# Recognition of a ClbS/DfsB Family Protein by a Nanobody

The target was a ClbS/DfsB family four-helix bundle protein from Aeromonas.

Target sequence: MGIPQDKAELLLVIDTNFGKLLKALQAVPENRVQELAMEGHSKGTSMSVANLVAYLIGWNELVIKWIERDAAGLPVDFPETGFKWNELGRLAQKFYRDYEGLAYPALLARLMAARARIVELIVTRSDDELYGC

Starting nanobody, numbered sequentially along the chain: QVQLVESGGGLVQAGGSLRLSCAASGSIAGINQMGWYRQAPGKERELVAAIFSVVRSPYYADSVKGRFTISRDNAKNTVYLQMNSLKPEDTAVYYCAAYDWFFLLAYWGQGTQVTVSS

This is the structural model for those sequences.
Amino acid sequence: MGIPQDKAELLLVIDTNFGKLLKALQAVPENRVQELAMEGHSKGTSMSVANLVAYLIGWNELVIKWIERDAAGLPVDFPETGFKWNELGRLAQKFYRDYEGLAYPALLARLMAARARIVELIVTRSDDELYGC
Amino acid sequence: QVQLVESGGGLVQAGGSLRLSCAASGSIAGINQMGWYRQAPGKERELVAAIFSVVRSPYYADSVKGRFTISRDNAKNTVYLQMNSLKPEDTAVYYCAAYDWFFLLAYWGQGTQVTVSS
Repeated sequence: MGIPQDKAELLLVIDTNFGKLLKALQAVPENRVQELAMEGHSKGTSMSVANLVAYLIGWNELVIKWIERDAAGLPVDFPETGFKWNELGRLAQKFYRDYEGLAYPALLARLMAARARIVELIVTRSDDELYGC
Repeated sequence: QVQLVESGGGLVQAGGSLRLSCAASGSIAGINQMGWYRQAPGKERELVAAIFSVVRSPYYADSVKGRFTISRDNAKNTVYLQMNSLKPEDTAVYYCAAYDWFFLLAYWGQGTQVTVSS
């Protein structure tokens, strides 16, 4: 499977990959989501499933920010204002803190909303805007 | 499960040009970002240029703006870095990298050496 060549293929790939991820996240018992049982994004650190969901929310909402600013003709601070591409571990820690007040069902709902917004932004673009067709 | 293979590195005199290629294969459907990082001896790895699936404008580091151009050929699953007006400071190992939609998984090529002599 190659790089998507049109909007329909891109949307299918996103839907398939997100569906697999969401199914796995929904299978995690809520009383286990705060356990630091996973390798963290920096060597020698650990993270929880809740941290992973917060991380995914953070990145999806950041991608939405990139899309919206680019569409408005505004500069985009990649990856994020105040962060360099060699500081992705710092950025991950920021995402964990940004969403630490949400219970797991709310974390999953936030992730689904971000995903739905990305799909909406893709659907409203022509194939030419995405691929230069 | 994504393989990235770089080519096009070498030795070039200051003011010269090189074109790097990165061919992607495997399970690449979920890739959001492809780009070029470089690392000089004793320095931190830095992102030089990147293309995104849903953002029209490429990213360029300030140090290469106006000299480097990133492009892609989707039919070949290949990303290119055209490097013009090369300077000795551009000497580094250049790595192709790709991130999935969630920036959960990163894939790296083997690296290709670029050496710019004065």

All structures and binding outcomes described here were predicted by computation, and none was measured in an experiment.

## Step 1: Gln33Tyr

Gln33Tyr, in the binder's CDR1, was predicted to bind worse than the starting nanobody. Glutamine had rested against target Trp85, and tyrosine did the same without finding another partner. A rigid ring may have fitted this space less well than a flexible chain. The starting nanobody remained the working design.

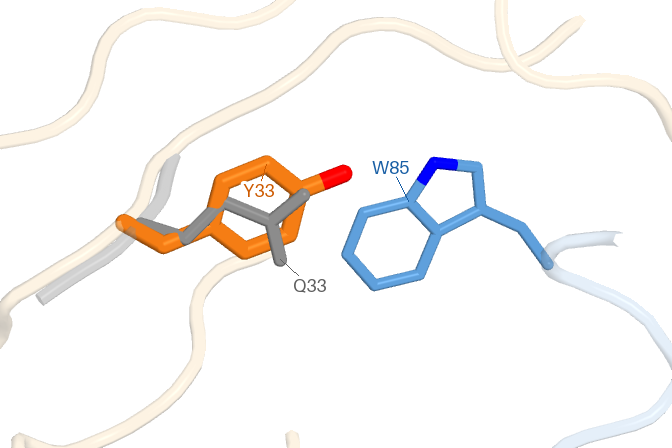
Gln33Tyr beside target Trp85, with the old side chain in gray, the new one in orange and the target in blue. Dashes in these pictures mark polar contacts in a single prediction; the discussion ignores those that don't recur across predictions.

## Step 2: Tyr59Ala

Tyr59Ala, in CDR2, left predicted binding about the same. Tyrosine had lain against target Phe78 and Trp85, whereas alanine reached only Phe78. The ring's contact with Trp85 therefore seemed dispensable, but removing it offered no gain, and Tyr59 stayed.

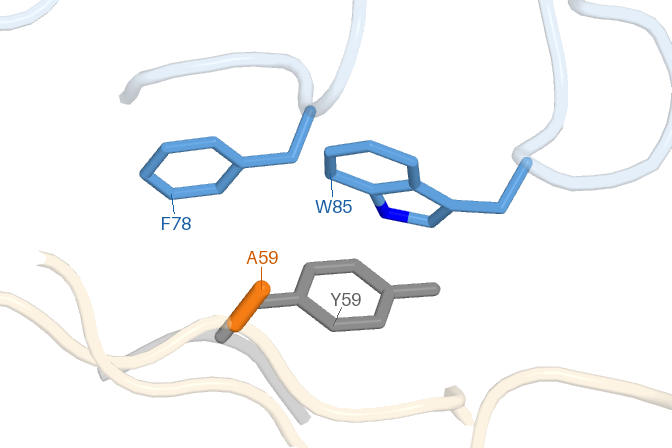
Tyr59Ala with target Phe78 and Trp85.

## Step 3: Val54Gly

With Val54Gly, in CDR2, the nanobody was predicted to bind far better. Valine had contacted target Ile67 and Ile122 and made a backbone hydrogen bond to Arg125. Glycine instead formed a backbone-to-backbone hydrogen bond with target Leu130. Binder Trp101 also gained contacts with target Val63 and Ile67, and binder Arg56 settled against Asp70.

Glycine takes little room and permits backbone angles that valine resists, which probably let the loop and Trp101 seat more closely. The edit entered the working design.

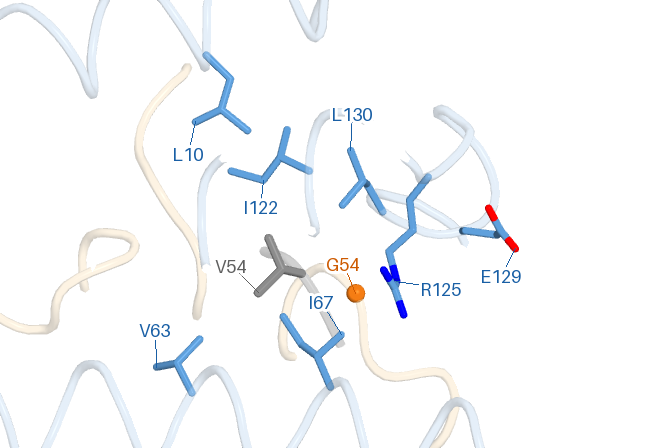
Val54Gly among target Leu10, Val63, Ile67, Ile122, Arg125, Glu129 and Leu130.

## Step 4: Gln33Met

Gln33Met was computed to be favorable. In the working design, the CDR1 glutamine now only grazed target Trp85, while methionine lay firmly against it. Being flexible and nonpolar, methionine could plausibly mold itself to the indole ring in a way that neither a polar amide nor a stiff tyrosine could. Met33 was carried forward.

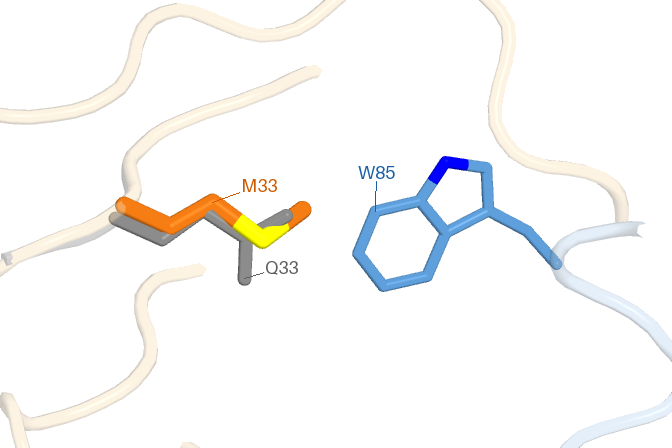
Gln33Met beside target Trp85.

## Step 5: Ser53Ala

Predicted binding hardly moved with Ser53Ala, in CDR2. Serine had brushed target Ile67, Leu130 and Tyr131, and alanine instead touched Met1 at the target's N-terminus. The serine hydroxyl apparently contributed little, and the new contact brought no net benefit. The working design kept serine.

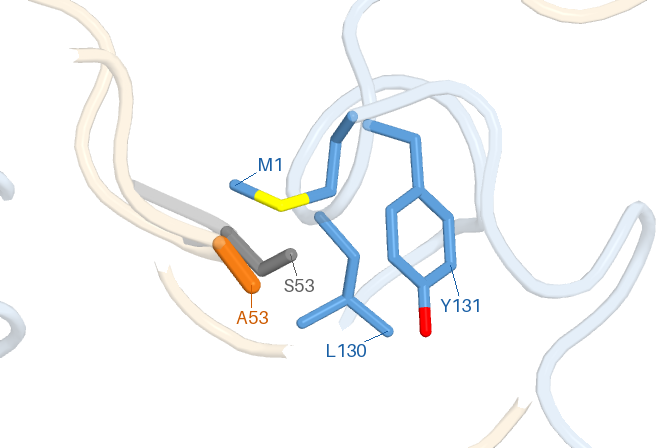
Ser53Ala with target Met1, Leu130 and Tyr131.

## Step 6: Phe102Asp

The CDR3 edit Phe102Asp was predicted to bind better. Phenylalanine had leaned on target Phe18 and Arg115. Aspartate contacted Leu56, hydrogen-bonded to Asn60 and formed a salt bridge with Arg115. Nearby, binder Phe103 gained contact with target Trp85, while binder Leu104 lost contact with Leu56.

Although partly lined with hydrophobic residues, this site held polar groups that a phenyl ring could not hydrogen-bond with, and satisfying them was a likely source of the gain. Asp102 joined the working design.

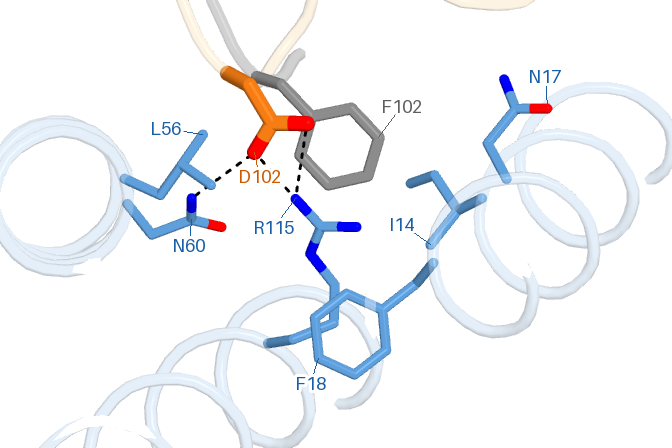
Phe102Asp among target Ile14, Asn17, Phe18, Leu56, Asn60 and Arg115.

## Step 7: Asp102Asn

Asp102Asn was computed to be roughly neutral. Asparagine preserved the contact with target Leu56 and the hydrogen bond to Asn60 but gave up the salt bridge with Arg115. Elsewhere, binder Asn74 picked up a contact with target Ile3. The result suggested that a small hydrogen-bonding side chain mattered more than the negative charge. Aspartate was retained.

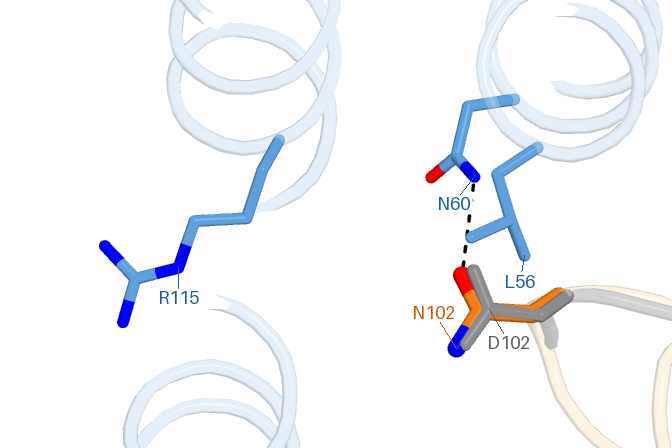
Asp102Asn with target Leu56, Asn60 and Arg115.

## Step 8: Val55Pro

Val55Pro, in CDR2, was predicted to bind far worse. Valine had nestled against target Trp66, Ile67 and Asp70. Proline made no lasting contact with the target, and the nanobody adopted a different pose. Proline restricts the backbone and lacks an amide hydrogen, so it may have disrupted the loop shape beside Gly54. The edit was dropped.

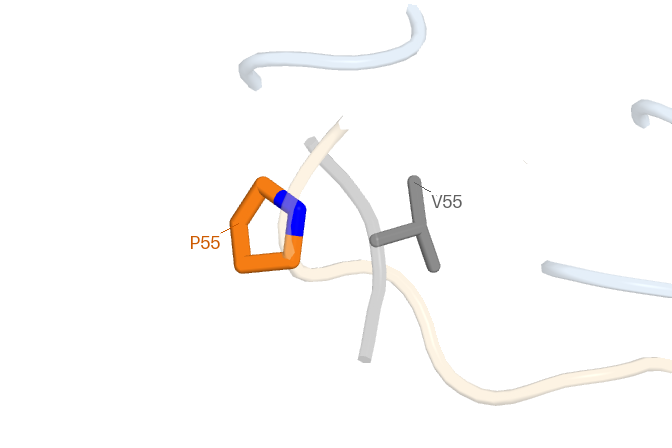
Val55Pro, with the old binder laid onto the new pose and no target residue close enough to be drawn.

## Step 9: Asp102Leu

Asp102Leu was computed to be unfavorable. Leucine lost the hydrogen bond to target Asn60 and the salt bridge with Arg115, and only skimmed Phe18, Leu21, Leu56, Trp59 and Asn60. Binder Trp101 gained contact with target Ile14, but binder Phe103 lost Trp85.

With phenylalanine and leucine both trailing aspartate, and asparagine matching it, the bond to Asn60 looked like the feature that counted. Asp102 stayed.

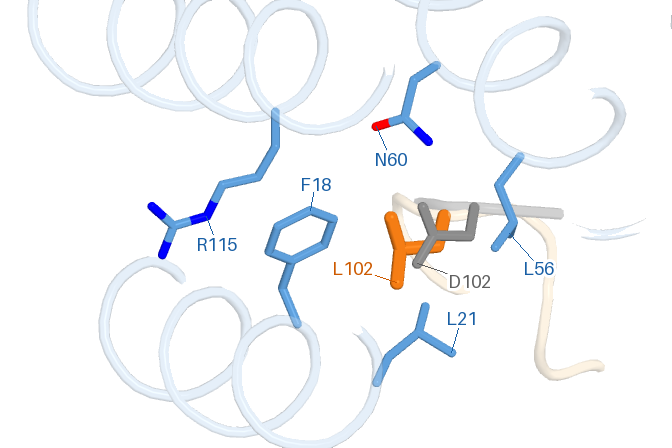
Asp102Leu among target Phe18, Leu21, Leu56, Asn60 and Arg115.

## Step 10: Asn32Arg

The variant carrying Asn32Arg, in CDR1, was predicted to bind far worse. Asparagine had lightly touched target Val63 and Trp66. Arginine pressed against both, and binder Trp101 added a contact with target Ile14. Added contact alone did not explain the loss, but placing a bulky charged group on a hydrophobic patch without a counter-charge may have been costly. Asn32 was kept.

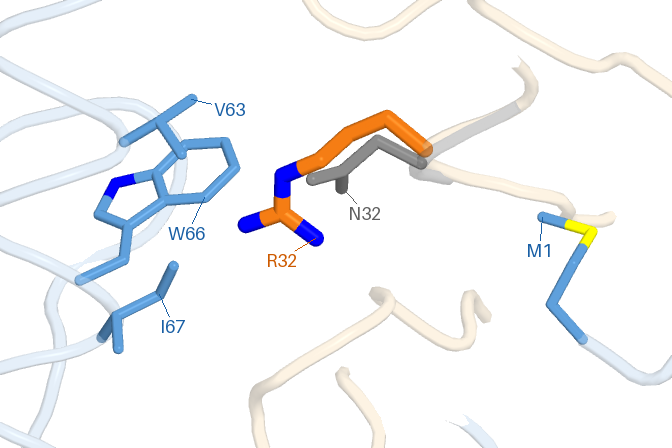
Asn32Arg with target Met1, Val63, Trp66 and Ile67.

## Step 11: Phe103Arg

Phe103Arg, in CDR3, was computed to be strongly unfavorable. Phenylalanine had sat among target Trp59, Val63, Trp66 and Trp85, with its backbone hydrogen-bonded to Tyr55. The arginine variant could not be placed reliably on the target, so its contacts were uncertain. A charged chain was probably a poor substitute for a ring in this aromatic pocket, and Phe103 remained.

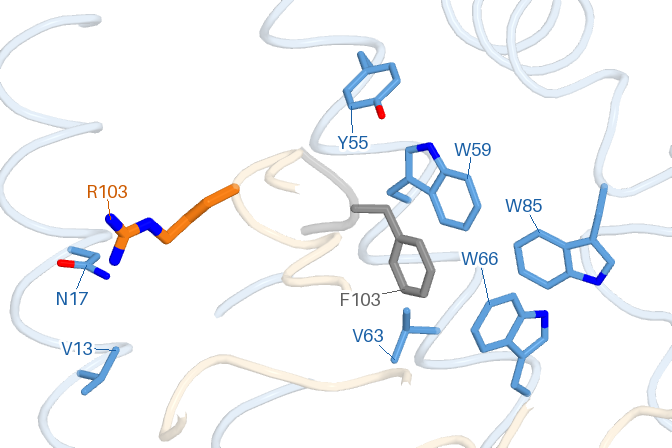
Phe103Arg, with the variant laid onto the earlier design's pose, among target Val13, Asn17, Tyr55, Trp59, Val63, Trp66 and Trp85.

## Step 12: Met33Tyr

After Met33Tyr, the nanobody was predicted to bind far worse. Both residues lay against target Trp85, and binder Leu104 even regained contact with target Leu56, so the contacts gave no clear reason. Tyrosine had now fallen short of both glutamine and methionine, consistent with a space ill-suited to its rigid, bulky ring. Met33 was retained.

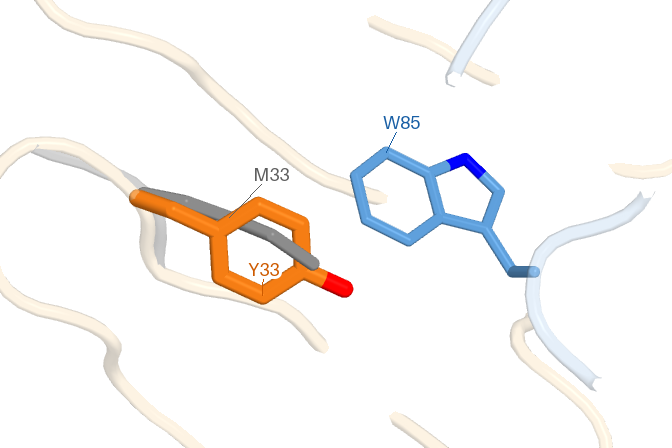
Met33Tyr beside target Trp85.

## Step 13: Ser53Ala

Ser53Ala, now in a design containing Asp102, again made no appreciable difference to predicted binding. This time alanine kept the same glancing contacts as serine, with target Ile67, Leu130 and Tyr131. Either small residue seemed acceptable, and serine stayed.

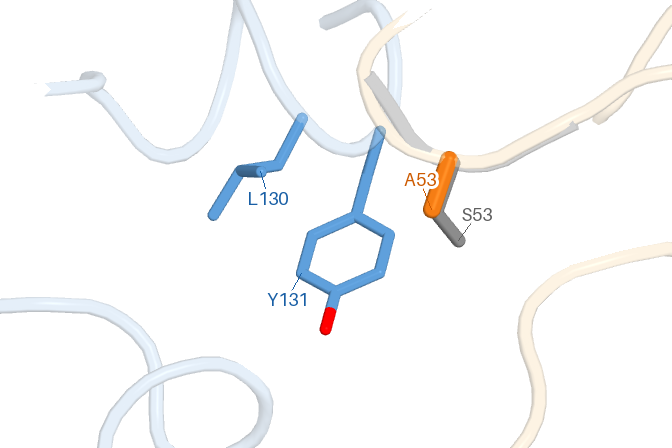
Ser53Ala with target Leu130 and Tyr131.

## Step 14: Arg56His

Arg56His, in CDR2, was predicted to bind about as well as the working design. Histidine maintained the backbone hydrogen bond to target Asp70 but lost arginine's salt bridge with Asp128. That ion pair evidently added little, perhaps because water competed for the charges. The edit was not adopted.

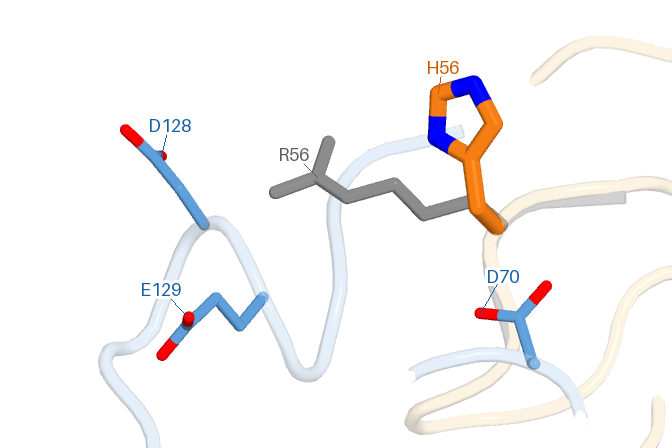
Arg56His with target Asp70, Asp128 and Glu129.

## Step 15: Ala29Ser

Ala29Ser, in CDR1, was computed to be neither favorable nor unfavorable. Serine kept alanine's contact with target Glu9 and added a hydrogen bond to it. The new bond may merely have replaced bonds to water, and alanine was kept.

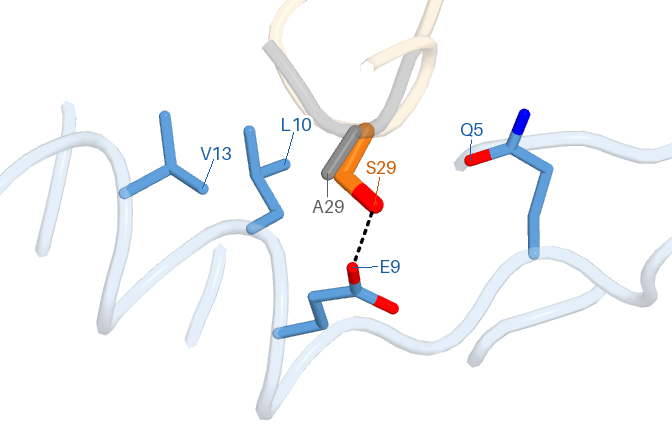
Ala29Ser with target Gln5, Glu9, Leu10 and Val13.

## The final design: Gln33Met + Val54Gly + Phe102Asp

The best design overall carried Gln33Met + Val54Gly + Phe102Asp. It was predicted to bind far better than the starting nanobody, with a confidently modelled interface.

Final sequence: QVQLVESGGGLVQAGGSLRLSCAASGSIAGINMMGWYRQAPGKERELVAAIFSGVRSPYYADSVKGRFTISRDNAKNTVYLQMNSLKPEDTAVYYCAAYDWDFLLAYWGQGTQVTVSS

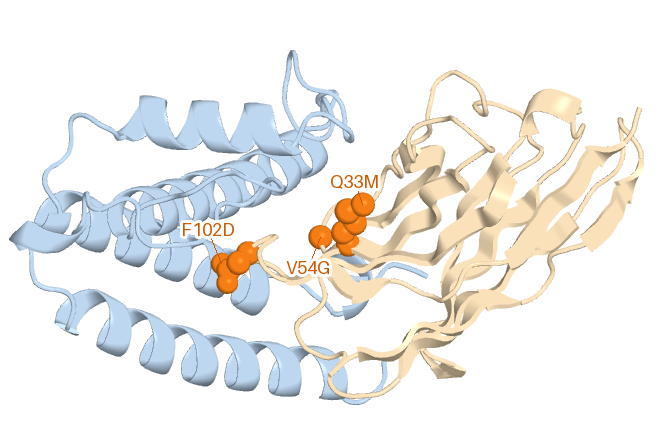
The final complex, with the target in pale blue, the binder in pale orange and the side chains that differ from the start as orange spheres.

## What the target wants from a binder

The predictions favored a hydrophobic core built around CDR3. Binder Phe103 filled the pocket of target Trp59, Val63, Trp66 and Trp85, while binder Trp101, never itself varied, covered Leu10, Val63, Ile67, Ile118 and Ile122. Between them, position 102 called for a small polar residue, aspartate or asparagine, able to hydrogen-bond to target Asn60.

In CDR2, the predictions favored glycine at 54, its backbone bonded to target Leu130, and valine at 55 against Trp66 and Ile67. Target Trp85 was best met by a flexible, nonpolar methionine at binder position 33, alongside Leu47 and Phe52. Framework Arg72 and Asn74 hydrogen-bonded to the backbone of target Tyr131, though their contribution was untested.

The predictions argued against arginine at binder positions 32 and 103, tyrosine at 33, proline at 55, and phenylalanine or leucine at 102. Positions 29, 53, 56 and 59 tolerated the substitutions tried, and neither the salt bridge to target Arg115 nor the one to Asp128 appeared essential.